# Side-chain changes in an antibody Fv against a NadR/Ttd14 AAA domain-containing protein

The target was a NadR/Ttd14 AAA domain-containing protein from leotiomyceta.

Target sequence, possibly a single domain: MKNVYIIGAQSTGKTTLVNAVECKLEETAKNDGWQRPFIIREVARTVLKDKYFSREDISESPKRALQLQEHILAAQLRAETAATALNASNWYICDRSGLDPIVYARYFVGEDAAAAMLTSEAWLGLEGRMKKGIVIVCEAGCTWLIDDGVRLMPKDMEEWMCVDTAFRDLLKTRGIHFSIISKDTTDLNERVEYVEKAIQDALQ

Starting Fv, numbered sequentially along each chain: VH: QITLKESGPTLVKPTQTLTLTCTVSGFSLTRAWAHWIRQPPGKALEWLGVILGSGRKAYNAAFMSRLTITKDNSKNQVVLTMNNMDPVDTATYYCARQDTLINGLDYWGQGTLVTVSS VL: DIQMTQSPSSLSASVGDRVTITCKASQDIRKVVAWYQQKPGKAPKLLIYDASKRFTGVPDRFSGSGYGTDFTFTISSLQPEDIATYFCQQDYSDRSTFGQGTKLEIK

Co-folded model of the target and the binder:
């Protein structure tokens, strides 16, 4: 089984999708004999809590923004390493990836900061894993998913699309194959079926 | 075996430009940050500036007009240039490292005393 | 810029005493405070970072606490080799600052 990475800009339904795929695969594993994947939850939540980062830190300080993304990259490497090393399942599904903090470093800090992260030992190891896995990008612009705490102002839309473009650009320049779940695929069951089809196709 | 070592002149005349070089070993200047700090004899530590892995810089506001920090990643060198030296600038000058995952200066050079007098 | 006000400026204590040094930041810096020991003629040495985390190899008698603007550094049982000047530093903003230092002497 290939590892699966569900990635993309904020507010694209990744966590909801990962949870729904987990539930569906529990049925499919029972019926079709697939081993259940280990689920790597978004490590950024833990990093934000453990390191006392705030939203203001990210938007107002390039230094703090970079530190956050470096911590997230390190945490992602630890999570993926643990998933494969110590009696972990033979495959895993990630909510986000090691590319995600690099994209956000590019956006919040600058091109040179992201370039430096791309040379790190941590990223090169994670890059190798992603190249052997299934990478699915949730396209930005899912206005139908944001119904509480909405922050979709014209500036927020530009940020959303810039981040989405950065994901695609970096995947291409790093030679990481990927597919896209369209922002127009609004039905959760259809989004889950997209992921299941990608997994099934990789088995062949 | 992370090390930092400051080198340069120990005596500078007033109005001259000070150039100090910090040579680092055991880490990459693209992955860690380098700081300059000074300490006048018997006085407090005074932060001068930092150069980030990206090359982005920040300086103490009191010194911005005469202070430049640069680096050469391939030579493992960080350079402090300070114009228009004055006797009040007599101090021990340190370079120090910051790992991006640690909120502190974890490794310091031994420092070099620079005396500014005629 | 963020000011770090350290107190006391000097202090004398006996071996075995509990020693406390404080730093006050001019604005909220979360927990992004480091503490350094500087022995005469030597470079400073990192003891505590992120307000309370001991750096590698630092003895257990050294500790720190605080969040926001008020920070405390403690030596639980003073030893003869702890004669030094101690500095706090904020590293929250892009422009770091040090406190004025506390000179610690043994009675």
């Amino acid at each position: 089984m290939k590892n699966v990475y569900i990635i993309g800009a904020q507010s694209t339904g990744k966590t909801t999708l990962v949870n729904a795929v987990e539930c569906k695969l529990e049925e499919t594993a029972k019926n079709d004999g697939w081993q259940r994947p280990f689920i790597i939850r978004e490590v950024a939540r833990t990093v934000l809590k453990d390191k006392y980062f705030s939203r203001e830190d990210i938007s107002e300080s390039p230094k703090r923004a970079l530190q956050l993304q470096e911590h997230i990259l390190a945490a992602q490497l630890r999570a993926e390493t643990a998933a494969t090393a110590l009696n972990a399942s033979n495959w895993y599904i990630c909510d986000r990836s090691g590319l995600d903090p690099i994209v956000y470093a590019r956006y919040f800090v600058g091109e040179d900061a992201a370039a430096a992260m791309l040379t790190s030992e941590a990223w090169l190891g994670l890059e190798g894993r992603m190249k052997k896995g299934i990478v699915i990008v949730c396209e930005a612009g899912c206005t139908w998913l944001i119904d509480d705490g909405v922050r979709l102002m014209p500036k927020d839309m530009e940020e959303w699309m810039c981040v989405d473009t950065a994901f695609r650009d970096l995947l291409k320049t790093r030679g990481i194959h990927f597919s896209i779940i369209s922002k127009d695929t609004t039905d959760l069951n259809e989004r889950v079926e997209y992921v299941e089809k990608a997994i099934q196709d990789a088995l062949q | 075996q992370i090390t930092l070592k400051e080198s340069g002149p120990t005596l500078v005349k007033p109005t001259q430009t000070l150039t100090l070089t910090c040579t680092v070993s055991g880490f990459s200047l693209t992955r860690a940050w380098a700081h300059w700090i000074r300490q006048p004899p018997g006085k407090a530590l005074e932060w001068l500036g930092v150069i980030l892995g990206s090359g982005r810089k920040a300086y103490n506001a009191a010194f911005m007009s005469r202070l430049t920090i640069t680096k050469d990643n391939s030579k493992n060198q960080v350079v402090l240039t300070m114009n228009n030296m004055d006797p009040v600038d007599t101090a021990t000058y340190y370079c120090a490292r910051q790992d991006t995952l640690i909120n502190g200066l974890d490794y310091w050079g031994q420092g070099t005393l620079v005396t500014v007098s005629s | 810029d963020i000011q770090m006000t350290q107190s006391p400026s000097s202090l004398s204590a006996s071996v075995g005493d509990r020693v406390t040094i404080t730093c006050k930041a001019s604005q909220d810096i979360r927990k992004v405070v480091a503490w350094y020991q500087q022995k005469p003629g030597k470079a400073p040495k990192l003891l505590i970072y992120d307000a309370s985390k001991r750096f590698t190899g630092v003895p257990d008698r050294f500790s720190g606490s605080g969040y926001g603007t008020d920070f405390t550094f403690t030596i639980s049982s003073l030893q003869p080799e702890d004669i030094a000047t101690y500095f706090c530093q904020q590293d929250y903003s892009d422009r770091s600052t040090f406190g004025q230092g506390t000179k610690l002497e043994i009675k």

All structures and binding effects here were computed rather than measured, and would need confirming by experiment.

## Round 1: Heavy R31S

The change R31S shortened heavy Arg31 in CDR-H1, which formed a salt bridge with target Glu70 and rested against target Ser120. The computed result was weaker binding than for the starting design, which remained the reference.

The variant could not be placed on the target with confidence. Serine has neither arginine's reach nor its charge, so losing the salt bridge was a likely cause.

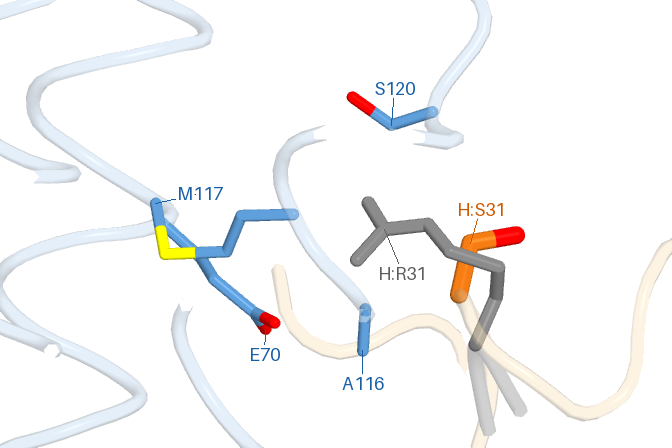
Heavy R31S is shown with the old side chain in gray, the new one in orange, and target Glu70, Ala116, Met117 and Ser120 in blue. Throughout, dashed lines are the polar contacts of just the one model drawn; the text follows the consensus of the predictions, so the two can differ.

## Round 2: Light R30M

Light Arg30 in CDR-L1, hydrogen-bonded to target Ser54, became methionine. The predicted effect was a looser hold on the target, and the reference stood.

No reliable binding geometry emerged. Methionine is long and flexible but lacks arginine's charge and hydrogen-bond donors, which this polar contact may have needed.

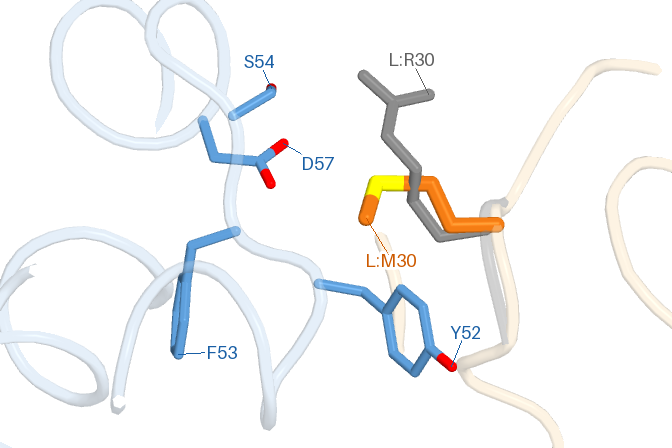
Light R30M is overlaid on the earlier pose, beside target Tyr52, Phe53, Ser54 and Asp57.

## Round 3: Light D91N

In CDR-L3, D91N replaced light Asp91, the salt-bridge partner of target Lys63, with its neutral amide. The variant was predicted to bind less strongly and was set aside.

Its position on the target was uncertain. Because asparagine nearly matches aspartate in shape, the missing negative charge was the simplest explanation.

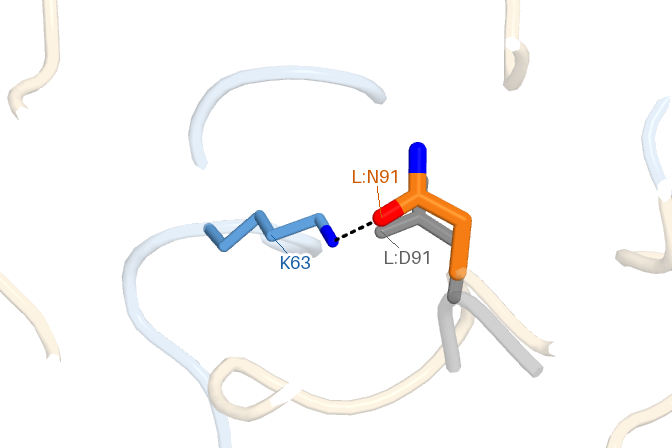
Light D91N is shown with target Lys63.

## Round 4: Light R30W

The change R30W put tryptophan in place of light Arg30, the hydrogen-bond partner of target Ser54. The binder bearing it was expected to stick less well than the reference, which was kept.

The model gave no dependable view of the new contacts. With both a flexible and an aromatic hydrophobic replacement faring worse, this position appeared to prefer a polar or positive side chain.

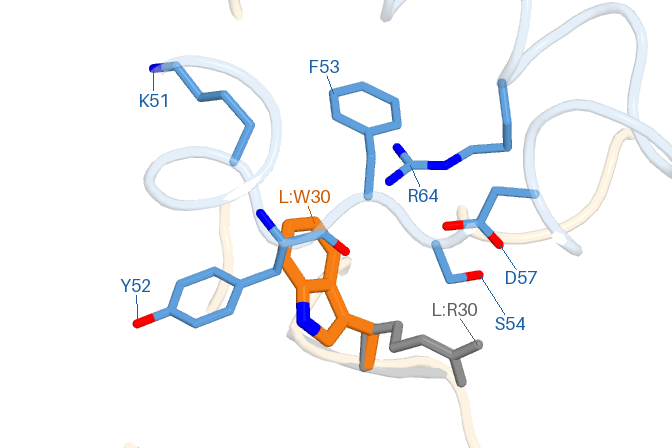
Light R30W is overlaid on the earlier pose, near target Lys51, Tyr52, Phe53, Ser54, Asp57 and Arg64.

## Round 5: Heavy L101H

Heavy Leu101 in CDR-H3, which lay against target Glu70 and His71, became histidine. Weaker binding was computed for L101H, and leucine stayed.

The complex had no convincing arrangement to inspect. Even polar residues offer carbon surfaces for packing, and leucine may have covered these better than a flat, polar ring could.

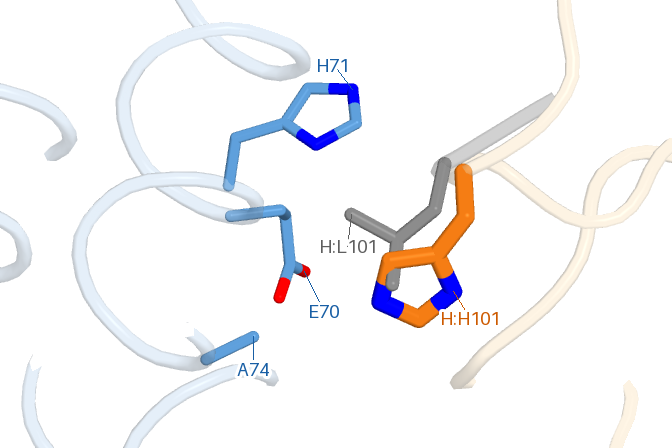
Heavy L101H is overlaid on the earlier pose, with target Glu70, His71 and Ala74.

## Round 6: Light Y92D

Light Tyr92 in CDR-L3 leaned on target Asp57 and hydrogen-bonded to it. Changing it to aspartate loosened the modelled hold, so the reference was retained.

The variant's contacts could not be assigned reliably. The change probably removed a packing surface while bringing a negative charge near another.

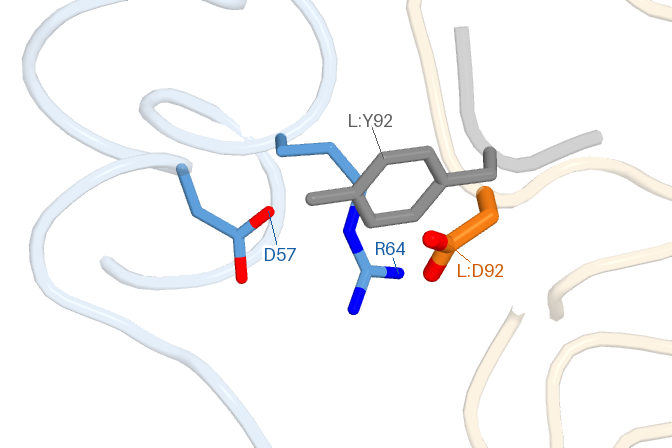
Light Y92D is shown with target Asp57 and Arg64.

## Round 7: Heavy W33F

Heavy Trp33 in CDR-H1, packed against target Lys63, Leu66 and Gln67, became phenylalanine. The W33F variant was predicted to bind far more strongly and became the reference.

The smaller ring touched the same residues. Elsewhere, heavy Leu52 now met target Pro62 and Lys63, and heavy Gln98 hydrogen-bonded to that lysine. Light Arg30 lost its bond to target Ser54, and light Tyr92 its packing against target Asp57. Trimming the ring plausibly let the heavy chain settle closer, outweighing those losses.

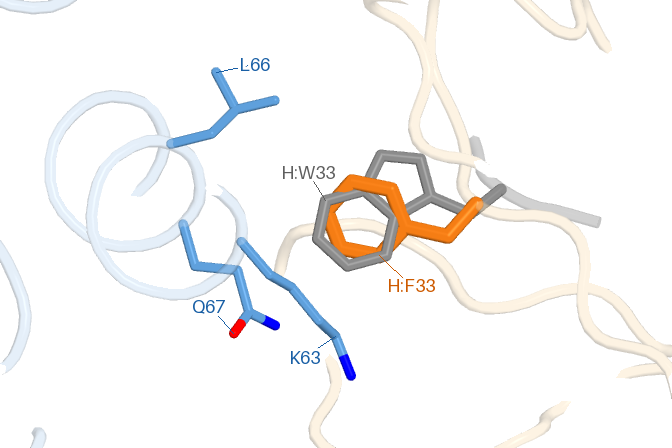
Heavy W33F is shown with target Lys63, Leu66 and Gln67.

## Round 8: Heavy G53T

With W33F in place, G53T added a side chain at heavy Gly53 in CDR-H2, which had no consistent target contact. The resulting binder was expected to stick far better, and it became the reference, carrying both changes.

Heavy Thr53 only grazed target Leu66 and Ala116. However, heavy Thr30 gained packing against target Ala116 and a hydrogen bond to target Thr119, while heavy Arg31 bonded to the Ala116 backbone. Heavy Leu52 lost contact with target Pro62. The benefit seemed indirect: replacing flexible glycine with branched threonine may have steadied CDR-H2 and repositioned neighboring CDR-H1.

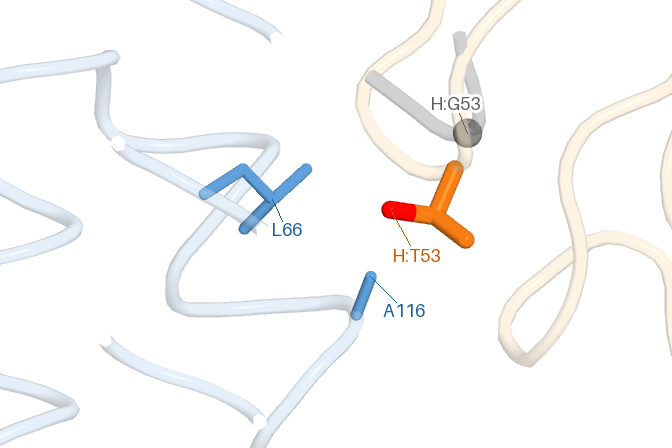
Heavy G53T is shown with target Leu66 and Ala116.

## Round 9: Light K31I

Light Lys31 in CDR-L1, which rested on target Tyr52, became isoleucine. Computed binding was essentially unaltered, and the reference kept lysine.

Isoleucine met the same tyrosine, suggesting that this contact depended on hydrocarbon surface more than on charge.

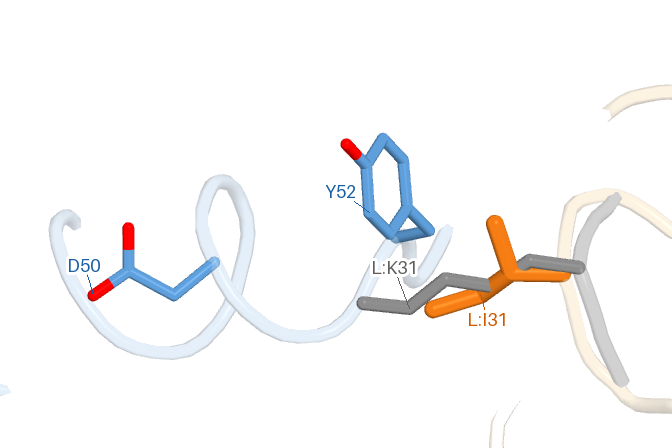
Light K31I is shown with target Asp50 and Tyr52.

## Round 10: Heavy R31T

The change R31T replaced heavy Arg31, which now engaged the target through the Glu70 salt bridge, the Ala116 backbone bond and packing against Ser120. Its predicted effect was a looser hold, so arginine stayed.

Threonine kept none of these and merely brushed target Thr119. As with serine, a short, neutral side chain apparently could not do arginine's job.

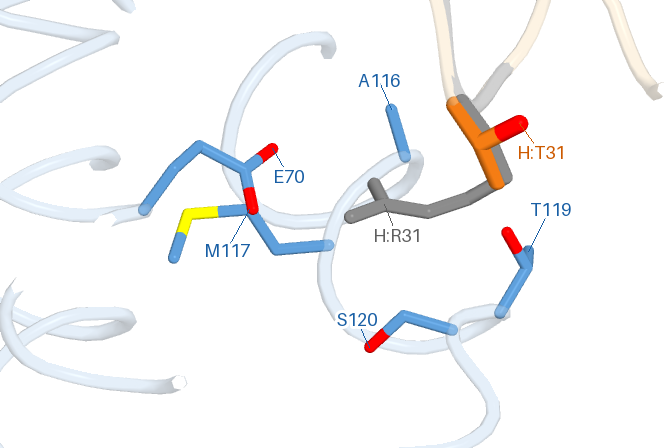
Heavy R31T is shown with target Glu70, Ala116, Met117, Thr119 and Ser120.

## Round 11: Heavy T100R

Heavy Thr100 in CDR-H3, which touched target Glu70 and hydrogen-bonded through its own backbone to target Gln67, became arginine. The variant was predicted to bind less strongly and was dropped.

Arginine preserved those contacts and added a salt bridge to target Glu70, while heavy Thr30 lost its packing against target Ala116. These contacts did not clearly explain the result. Possibly the new arginine competed with heavy Arg31 for the same glutamate.

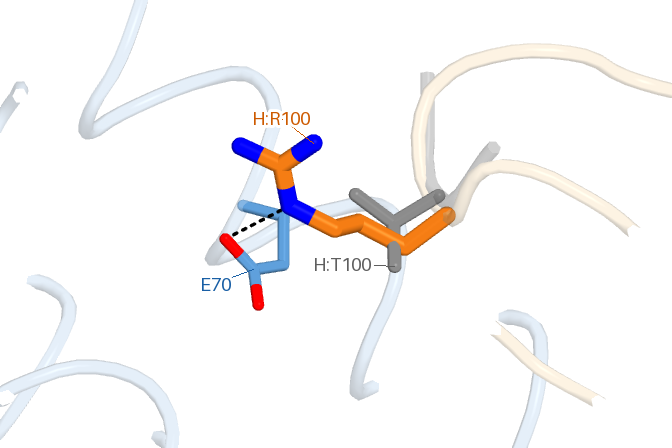
Heavy T100R is shown with target Glu70.

## Round 12: Light Y92F

The change Y92F removed the hydroxyl from light Tyr92, which in this reference hydrogen-bonded to target Asp57 and packed against it and target Arg64. The binder was expected to stick about as well as the reference, which stood.

Phenylalanine kept only the packing against target Asp57, which gained a salt bridge from light Arg30. Read alongside Y92D, this suggested that the ring mattered more than the hydroxyl, although the new bridge may have compensated.

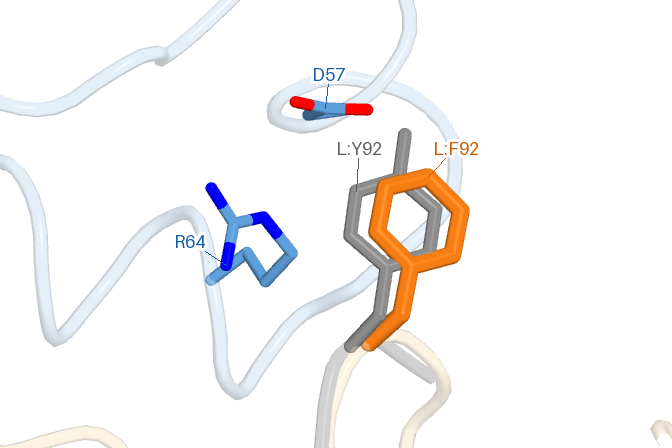
Light Y92F is shown with target Asp57 and Arg64.

## Round 13: Heavy F33E

Heavy Phe33, seated against target Lys63, Leu66 and Gln67, became glutamate. Far weaker binding was computed for F33E, and phenylalanine was retained.

No trustworthy placement was found. Despite the nearby lysine, this patch seemed to need nonpolar packing, and burying a carboxylate there would probably have been costly.

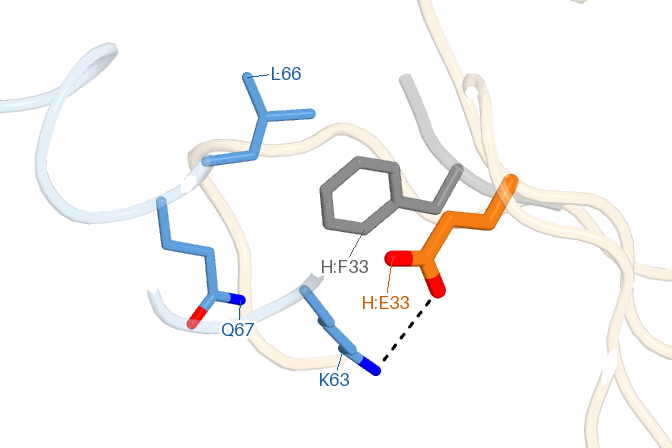
Heavy F33E is shown with target Lys63, Leu66 and Gln67.

## Round 14: Light D94Q

Light Asp94 in CDR-L3 hydrogen-bonded to target Ser61 and lay against it and target Lys63. Changing it to glutamine left the modelled hold about the same, and the change was not carried forward.

Glutamine packed against target Ser61 and Pro62 and bonded to the backbone of target Lys63. One polar contact had apparently substituted for another.

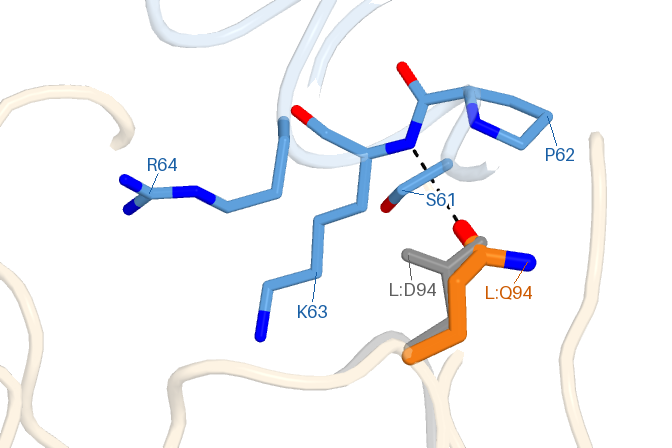
Light D94Q is shown with target Ser61, Pro62, Lys63 and Arg64.

## The final design and what the target favored

The best design overall carried heavy W33F and G53T. It had a confidently modelled interface and was predicted to bind far better than the start.

Final sequence: VH: QITLKESGPTLVKPTQTLTLTCTVSGFSLTRAFAHWIRQPPGKALEWLGVILTSGRKAYNAAFMSRLTITKDNSKNQVVLTMNNMDPVDTATYYCARQDTLINGLDYWGQGTLVTVSS VL: DIQMTQSPSSLSASVGDRVTITCKASQDIRKVVAWYQQKPGKAPKLLIYDASKRFTGVPDRFSGSGYGTDFTFTISSLQPEDIATYFCQQDYSDRSTFGQGTKLEIK

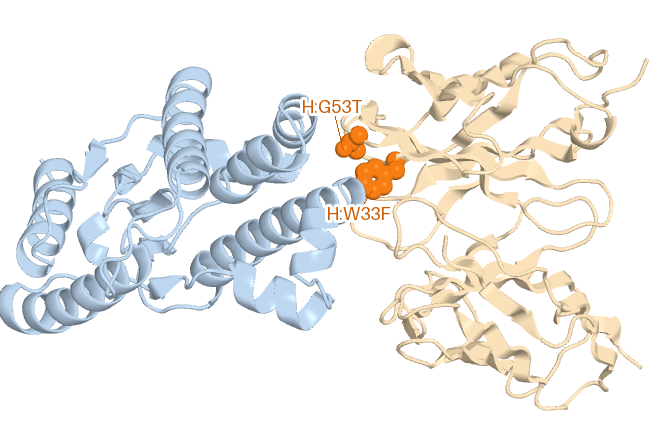
The final complex is shown with the target in pale blue, the binder in pale orange, and heavy W33F and G53T as orange spheres.

The predictions favored a compact aromatic ring at heavy 33 against target Lys63, Leu66 and Gln67, with threonine rather than glycine at heavy 53. They also favored specific charge pairs: heavy Arg31 with target Glu70, and light Asp91 with target Lys63. Around these, they preferred aliphatic leucine at heavy 101, arginine at light 30 and an aromatic ring at light 92. Light 31 tolerated isoleucine, and light 94 glutamine.

The predictions argued against shortening heavy Arg31, neutralizing light Asp91, making light 30 hydrophobic or putting histidine at heavy 101. They also disfavored tryptophan's bulk at heavy 33, acids at heavy 33 or light 92, and arginine at heavy 100, even though it added a salt bridge.